# A Binder Against a Maturase, Worked Change by Change

One tryptophan on a helix of the target gathers a loop and a helix of the starting binder around it, making it a good place to begin reading this site. The target is a maturase from Bacteroidaceae, possibly a single domain of it. Maturases are best known for helping group II introns splice.

Target sequence: MNKEKTHVAYMRDIKFLSYAFGRSNVKCQFYIHVDSVKKMKSKIRELTSRNNGWSYEYRKQRLTWYIRGWLNYFKLAGLKSRIKEWDGWLRDRIRMCIWKSWKRVRTRYRNLKKLIPDGNRVRMAAFCRKKYWRMASHPTVQAALSDERLLRAGYPTFKMYYHPVFKG

Starting binder, a 65-residue minibinder: HMSLEEQKRRVREHAERFLEQQLREYEEMPELYAAVSREDVIAFVREMEQLPLDYVERRDRRRRQ

That tryptophan is the target's Trp65. In the starting model, the binder's Tyr33, Val36, Val41 and Phe44 all lie against it. Around it, the target offers aromatic residues (Tyr58, Trp70, Tyr73), positive charges (Arg62, Arg68, Lys39) and a strand region with Phe16 and Phe21.

None of these binders has been made or tested; the structures and the binding outcomes are all computed. In each problem below, "the reference" is the best design so far, and each variant is compared with it.

## The connecting loop and the end of helix 2

Problem: The binder's Ala35, in the loop between its helices, rests on the target's Tyr58, Gln61 and Arg62. Could you say whether the A35L variant has improved binding to the target?

Solution: No, predicted binding declines sharply, and the reference stays as it was. The model finds no dependable placement for this variant, so there are no new contacts to read. A likely reason is size: leucine is much bulkier than alanine, and this spot may have little room.

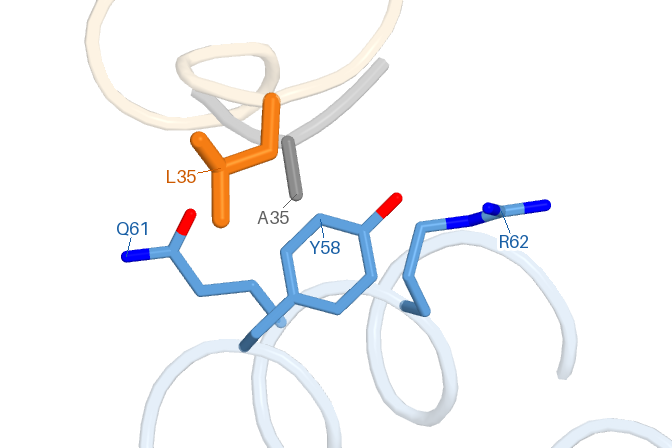
Close-up of A35L with the target's Tyr58, Gln61 and Arg62; the old side chain is gray, the new one orange and the target's residues blue. Only one of the repeated predictions is pictured each time, with dashes for its possible hydrogen bonds; only those that persist from model to model count as bonds in the text.

Problem: Near the end of helix 2, the binder's Pro52 has no steady target contact and Tyr55 only grazes the target's Phe16. Evaluate the effect of P52D with Y55H on affinity.

Solution: Predicted affinity increases, and both replacements carry forward into a new reference. Asp52 now hydrogen-bonds to Ser18, side chain and backbone, and to Tyr73, while His55 hydrogen-bonds to His33. The binder also shifts, bringing its Glu47 into a salt bridge with the target's Lys39. Polar side chains probably suit this polar patch better, though the pair can't be separated.

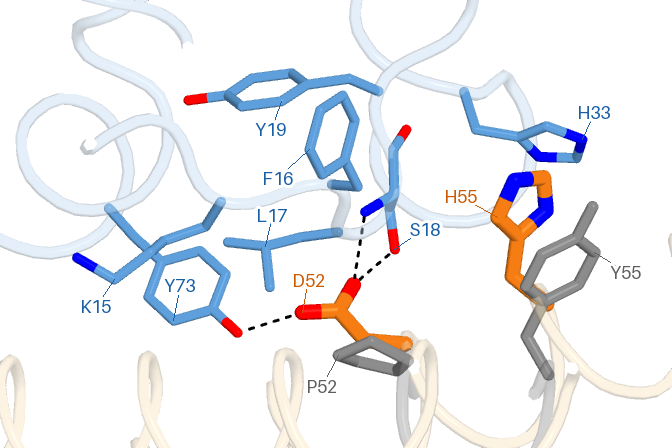
Close-up of P52D and Y55H with the target's Lys15, Phe16, Leu17, Ser18, Tyr19, His33 and Tyr73.

## Both helices against the target's helical face

Problem: On helix 2, the binder's Asp40 forms a salt bridge with the target's Arg62, and Glu49 makes only slight contact with Tyr73. What is the binding outcome of D40P with E49Q?

Solution: A large predicted reduction; the reference is kept. No trustworthy pose emerges. Proline can't carry the negative charge that pairs with Arg62, which may contribute, but the two replacements arrive together and neither can be blamed alone.

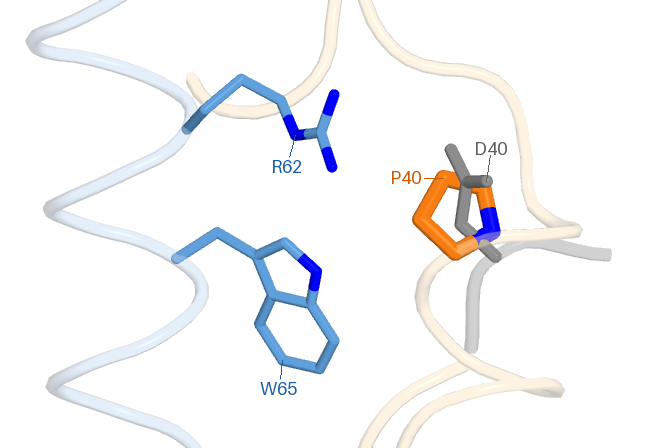
Close-up of D40P with the target's Arg62 and Trp65.

Problem: The binder's Phe18 lies on the target's Gly69, Asn72 and Tyr73; Ala34 just reaches Gln61; Asp52 holds Ser18 and Tyr73. Does the variant with F18I, A34P and D52T improve binding?

Solution: No, predicted binding is on a par, and the reference stands. Ile18 keeps only Tyr73, Pro34 rests on Gln61, and Thr52 hydrogen-bonds to His33 instead. The pose shifts: the Asp40 salt bridge to Arg62 disappears, while His14 gains a hydrogen bond to the backbone of Tyr73. Losses and gains may roughly cancel.

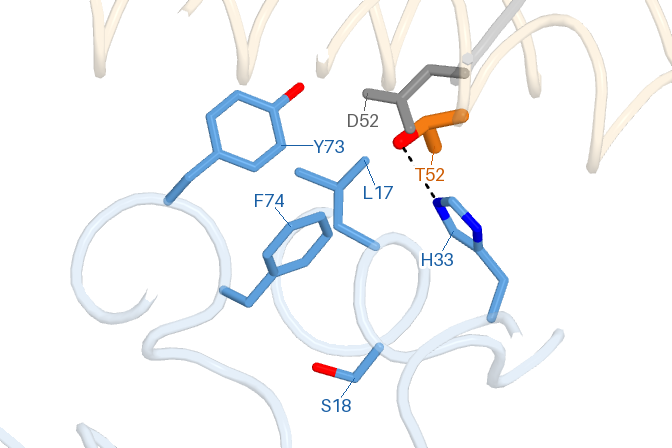
Close-up of D52T with the target's Leu17, Ser18, His33, Tyr73 and Phe74.

Problem: On helix 1, the binder's Val11 touches the target's Leu17. Evaluate the effect of V11I on affinity.

Solution: No discernible effect on predicted affinity, so valine remains in the reference. Ile11 has no steady target contact in this model, and a backbone hydrogen bond from Ala35 to Arg62 is lost too. The contacts alone would suggest a decline; they don't explain why the prediction holds level.

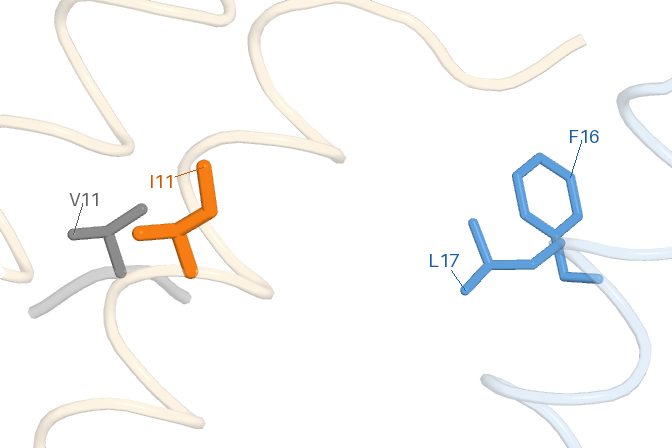
Close-up of V11I with the target's Phe16 and Leu17.

Problem: Three residues change at once: Phe18, against the target's Gly69, Asn72 and Tyr73; Asp40, paired with Arg62; and Glu47, paired with Lys39. What is the binding outcome of F18L, D40M and E47A?

Solution: A large predicted reduction, leaving the reference unchanged. The variant has no reliable modelled pose. Two of the replacements remove negative charges facing positive target residues, a plausible cost, but the share belonging to each of the three is unknown.

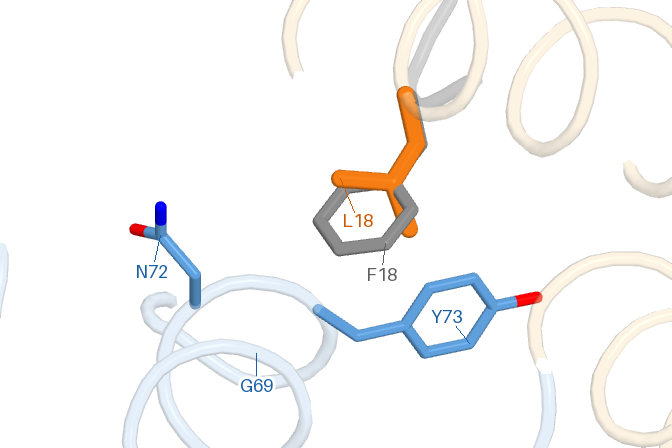
Close-up of F18L, laid onto the earlier design's pose, with the target's Gly69, Asn72 and Tyr73.

Problem: The binder's Met48, on helix 2, covers the target's Trp70, Tyr73 and Phe74. Has the M48P variant improved binding?

Solution: Yes, predicted binding has improved, and Pro48 joins the reference. It keeps Tyr73, gives up Trp70 and Phe74, and gains Leu17. As the pose shifts, the binder's Met2 reaches Cys28, and Leu4 settles on Ile14 and Phe21. The gain may come from these new nonpolar contacts at the start of the binder rather than from position 48 itself.

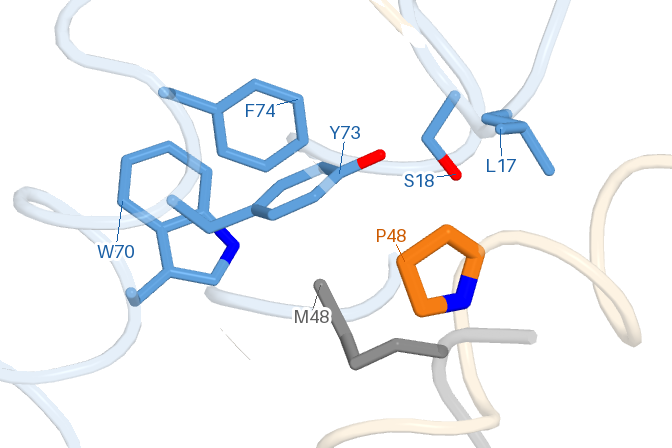
Close-up of M48P with the target's Leu17, Ser18, Trp70, Tyr73 and Phe74.

## Helix 1, helix 2 and the loop in turn

Problem: The binder's Arg10, on helix 1, lies along the target's Phe30. Evaluate the effect of R10E on affinity.

Solution: Predicted affinity decreases sharply, and Arg10 stays. The variant can't be placed with confidence. The replacement swaps a long positive side chain for a shorter negative one, but the contact with Phe30 alone doesn't explain so large a drop.

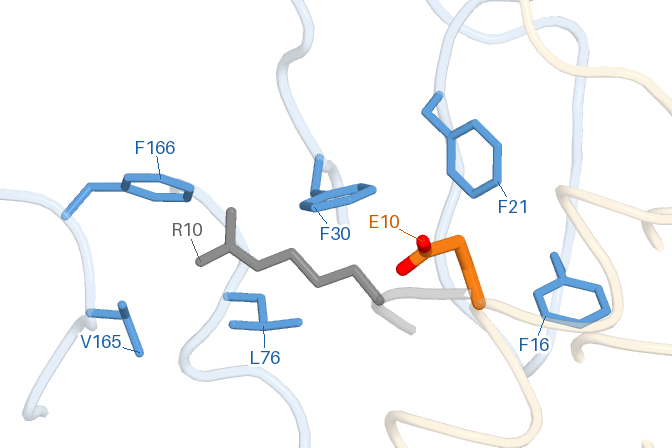
Close-up of R10E, laid onto the earlier design's pose, with the target's Phe16, Phe21, Phe30, Leu76, Val165 and Phe166.

Problem: Along helix 2, the binder's Val41 meets the target's Trp65, Glu47 rests on Lys39, and Leu51 covers Ser36 and Lys39 while its backbone hydrogen-bonds to Lys15. What is the outcome of V41G, E47Q and L51Y?

Solution: A large predicted reduction; the reference is retained. Again the model gives no interface worth reading. Glycine offers no side chain to lay on Trp65, which may hurt, but the three replacements can't be told apart here.

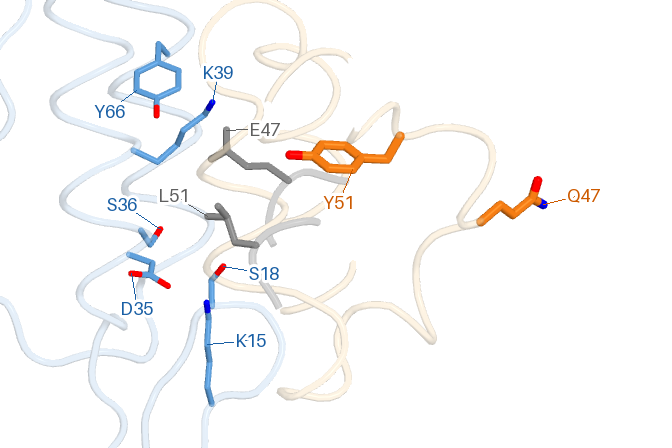
Close-up of E47Q and L51Y, laid onto the earlier design's pose, with the target's Lys15, Ser18, Asp35, Ser36, Lys39 and Tyr66.

Problem: The binder's Glu25 forms a salt bridge with the target's Arg68, Leu32 also touches Arg68, and Tyr33 lies on Trp65. Does the variant with E25L, L32I and Y33L bind better?

Solution: No, predicted binding falls steeply, and all three original residues stay. No settled pose is available. Leucine at 25 can't form a salt bridge, and leucine at 33 lacks tyrosine's aromatic ring. Either loss could matter, but the test doesn't isolate them.

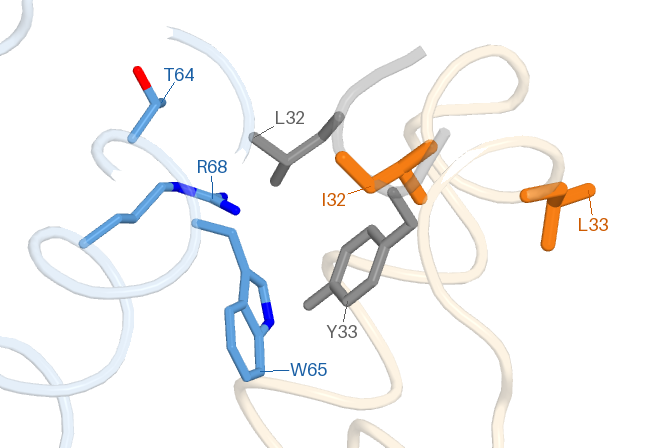
Close-up of L32I and Y33L, laid onto the earlier design's pose, with the target's Thr64, Trp65 and Arg68.

## The binder's first residues and the strand face

Problem: The binder's His1 brushes the target's Asn25 and Cys28. Gln7 rests on Phe21 and Phe30, and its side chain hydrogen-bonds to the backbone of Gly22. Evaluate the effect of H1Q with Q7W.

Solution: No discernible effect on predicted affinity; the reference keeps His1 and Gln7. Gln1 now touches Ser24. Trp7 spreads over Phe16, Tyr19, Ala20, Phe21, Gln29 and Phe30, with a hydrogen bond to the backbone of Gln29. Elsewhere, Met2 loses Cys28 and Asp52 loses Leu17. The wider aromatic contact may simply offset what is lost.

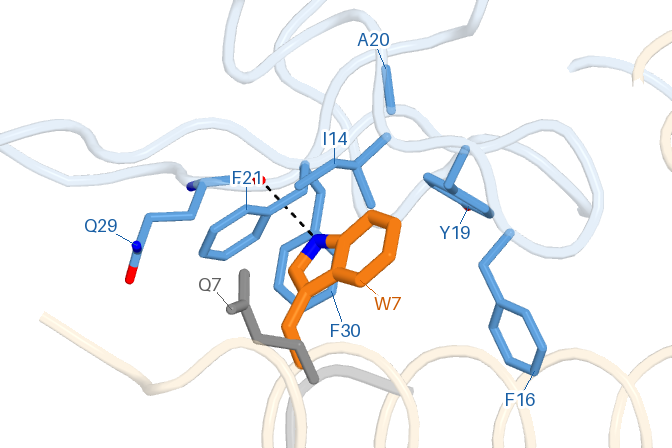
Close-up of Q7W with the target's Ile14, Phe16, Tyr19, Ala20, Phe21, Gln29 and Phe30.

Problem: In the reference, the binder's Ala35 touches the target's Tyr58 and Arg62, Asp40 only skims Arg62 and Trp65, and His55 sits on Lys15. What is the binding outcome of A35I, D40Y and H55S?

Solution: A large predicted reduction, so nothing changes in the reference. Ile35 keeps the same partners, Tyr40 merely grazes Lys43, and Ser55 has no steady contact. The pose shifts, and His14 loses Tyr19 and Tyr73 while Met2 loses Cys28. Those distant losses are a likely part of the decline, whichever replacement causes them.

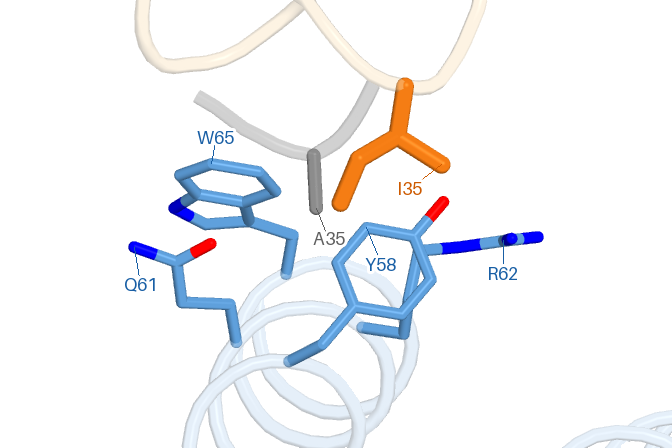
Close-up of A35I with the target's Tyr58, Gln61, Arg62 and Trp65.

Problem: On helix 1, the binder's Lys8 lies on the target's Phe16 and Phe21, and Val11 on Phe16, Leu17, Tyr19 and Phe30. In the loop, Ala35 touches Tyr58 and Arg62. Has the variant with K8L, V11I and A35S improved binding?

Solution: Yes, predicted binding has improved, and all three replacements enter the reference. Leu8 and Ser35 keep their predecessors' partners, while Ile11 adds Phe21. Arg10 loses Phe30. Nonpolar side chains plausibly suit this largely aromatic strand face better than a charged lysine, though the credit is shared among the three.

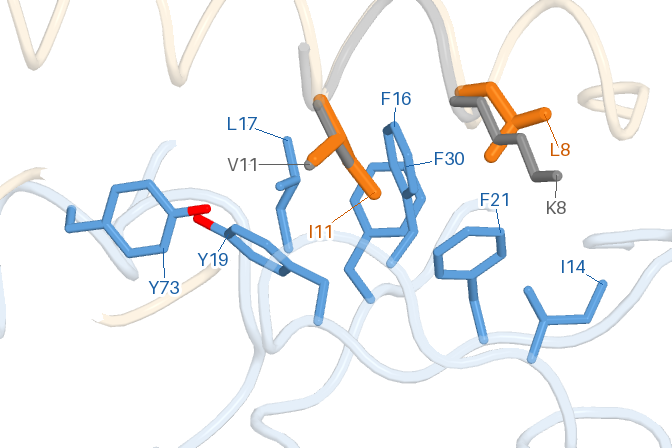
Close-up of K8L and V11I with the target's Ile14, Phe16, Leu17, Tyr19, Phe21, Phe30 and Tyr73.

## The nonpolar core of helix 2 and its neighbors

Problem: The binder's Glu31 grazes the target's Gln61. Phe44 covers Trp65, Tyr66, Gly69 and Trp70, and Leu51 covers Ser36 and Lys39. Evaluate the effect of E31K, F44L and L51V on affinity.

Solution: Predicted affinity decreases sharply, and the reference is unchanged. The computed pose is too uncertain to give contacts. Leucine lacks the aromatic ring that phenylalanine lays against the two tryptophans, a reasonable suspect but not a proven one among three replacements.

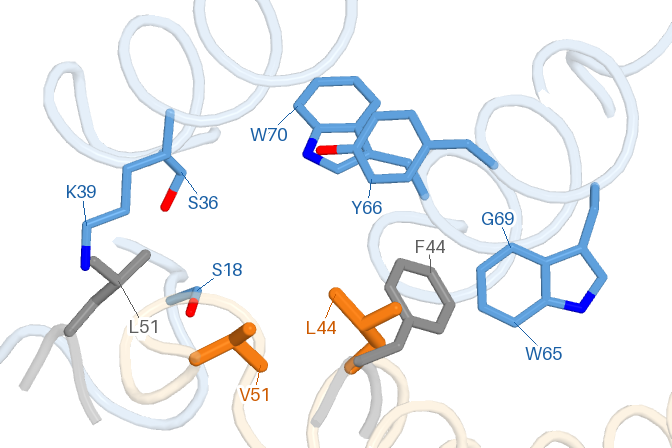
Close-up of F44L and L51V with the target's Ser18, Ser36, Lys39, Trp65, Tyr66, Gly69 and Trp70.

Problem: The binder's Val36, in the loop, touches the target's Trp65, and Leu51 again covers Ser36 and Lys39. What is the outcome of V36Y with L51F?

Solution: A large predicted reduction; valine and leucine stay. The model doesn't commit to a binding position. Both newcomers are larger than the residues they replace, so crowding is possible, but which one matters more is unknown.

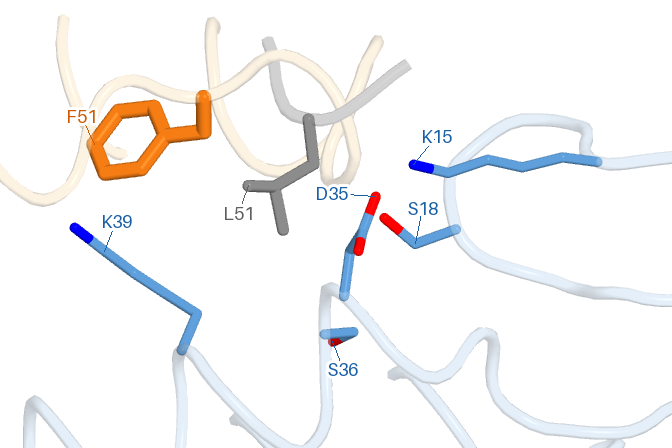
Close-up of L51F, laid onto the earlier design's pose, with the target's Lys15, Ser18, Asp35, Ser36 and Lys39.

Problem: The binder's Leu8 lies on the target's Phe16 and Phe21, and Ile11 on Phe16, Leu17, Tyr19, Phe21 and Phe30. Does the L8K and I11V variant, which restores the starting residues at both positions, improve binding?

Solution: No, predicted binding declines sharply, and Leu8 and Ile11 remain. Lys8 keeps Phe16 but loses Phe21, while Val11 holds all its partners. On helix 2, Leu51 loses its backbone hydrogen bond to Lys15 and its contact with Ser36. Lysine's charge is probably a poor match for the aromatic surface, though the pair is tested together.

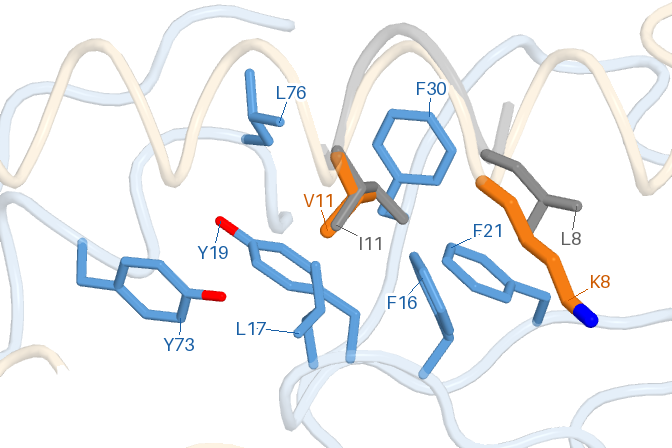
Close-up of L8K and I11V with the target's Phe16, Leu17, Tyr19, Phe21, Phe30, Tyr73 and Leu76.

Problem: The binder's Leu4 touches the target's Ile14, Leu32 touches Trp65 and Arg68, and Phe44 covers Trp65, Tyr66, Gly69 and Trp70. Evaluate the effect of L4I, L32F and F44P.

Solution: Predicted affinity drops by a wide margin, and the reference holds. No firm pose results. Proline at 44 removes an aromatic side chain from an aromatic surface, which may weigh heavily, but the other two replacements could also contribute.

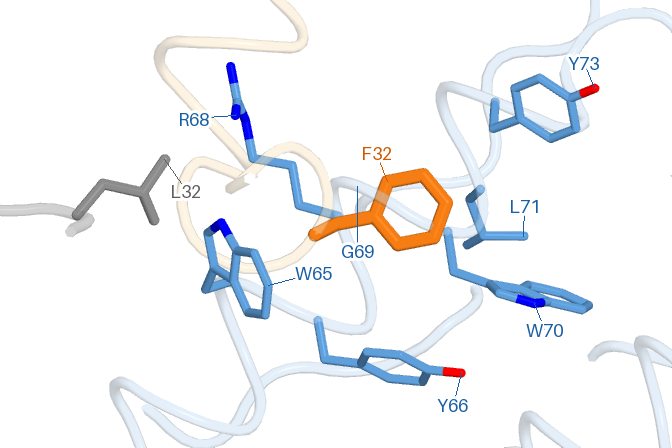
Close-up of L32F, laid onto the earlier design's pose, with the target's Trp65, Tyr66, Arg68, Gly69, Trp70, Leu71 and Tyr73.

Problem: Leu51 is now changed alone. It covers the target's Ser36 and Lys39, and its backbone hydrogen-bonds to Lys15. What is the binding outcome of L51R?

Solution: A large predicted reduction, this time traceable to a single replacement; Leu51 stays. The variant yields no pose that can be relied on. Arginine brings a positive charge close to Lys39 and Lys15, so repulsion is a likely cause.

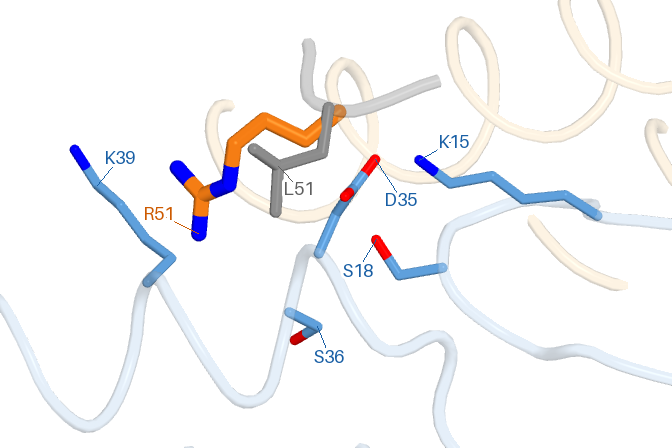
Close-up of L51R, laid onto the earlier design's pose, with the target's Lys15, Ser18, Asp35, Ser36 and Lys39.

Problem: The binder's Gln7 touches the target's Phe21, Asn25 and Phe30, and its side chain hydrogen-bonds to Asn25 and to the backbone of Gly22. Has the Q7L variant improved binding?

Solution: No, predicted binding has declined, plainly but not drastically, and Gln7 stays. Leu7 keeps Phe21 and Phe30 but has neither hydrogen bond. Arg10 gains Phe166 and Gln21 gains a hydrogen bond to Asn72, evidently without making up the difference. Leucine's side chain can't hydrogen-bond, which probably accounts for the loss.

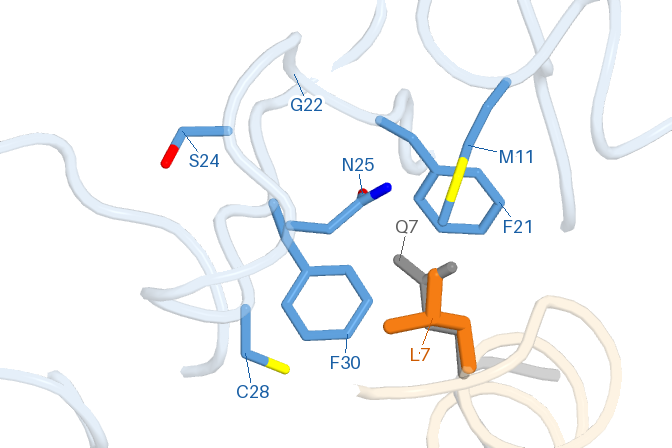
Close-up of Q7L with the target's Met11, Phe21, Gly22, Ser24, Asn25, Cys28 and Phe30.

## The complex as a whole

The overall best is the reference that survives the last problem: the starting binder with K8L, V11I, A35S, M48P, P52D and Y55H. Its predicted binding is far better than the start's, and its modelled interface is confident.

Final binder sequence: HMSLEEQLRRIREHAERFLEQQLREYEEMPELYASVSREDVIAFVREPEQLDLDHVERRDRRRRQ

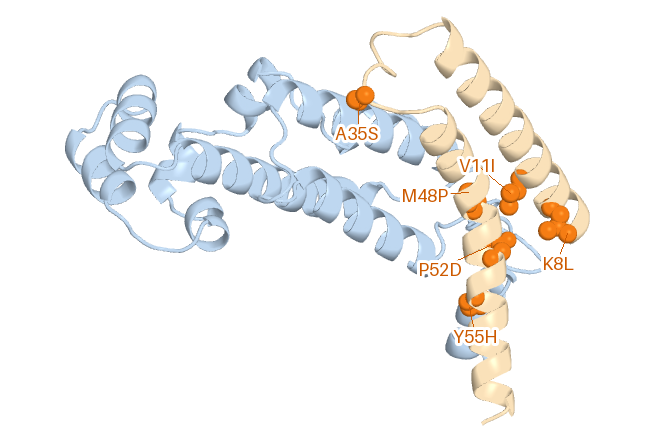
The whole final complex, with the target pale blue, the binder pale orange, and the side chains that differ from the start as orange spheres.

## What this target wants from a binder

The predictions favor a nonpolar strip on helix 1, with Leu8 and Ile11 against the target's Phe16 and Phe21. Restoring lysine and valine together costs a great deal, though V11I alone, in an earlier reference, changes nothing. Beside them, position 7 favors a side chain that can hydrogen-bond: glutamine does better than leucine, and tryptophan, tested with H1Q, holds level. Arg10 should not become glutamate.

On helix 2, leucine is the safest choice at 51. Arginine fails there alone, and tyrosine, valine and phenylalanine fail in company. Phe44 suits the surface formed by Trp65, Tyr66 and Trp70; leucine and proline both accompany large declines, never alone. Proline at 48 is favored on its own evidence. Aspartate at 52 and histidine at 55 are favored as a pair near Ser18 and Lys15, although threonine at 52 holds level in a mixed variant.

In the loop, position 35 favors a small residue: alanine or serine, not leucine, with isoleucine also doubtful. Keeping Tyr33 and Val36 near Trp65, and the negative charges of Glu25 near Arg68 and Glu47 near Lys39, is the cautious choice, since every variant that alters them declines, always with other replacements present. Above all, avoid placing positive charge by Lys39, bulk at position 35, or lysine against the aromatic strand face.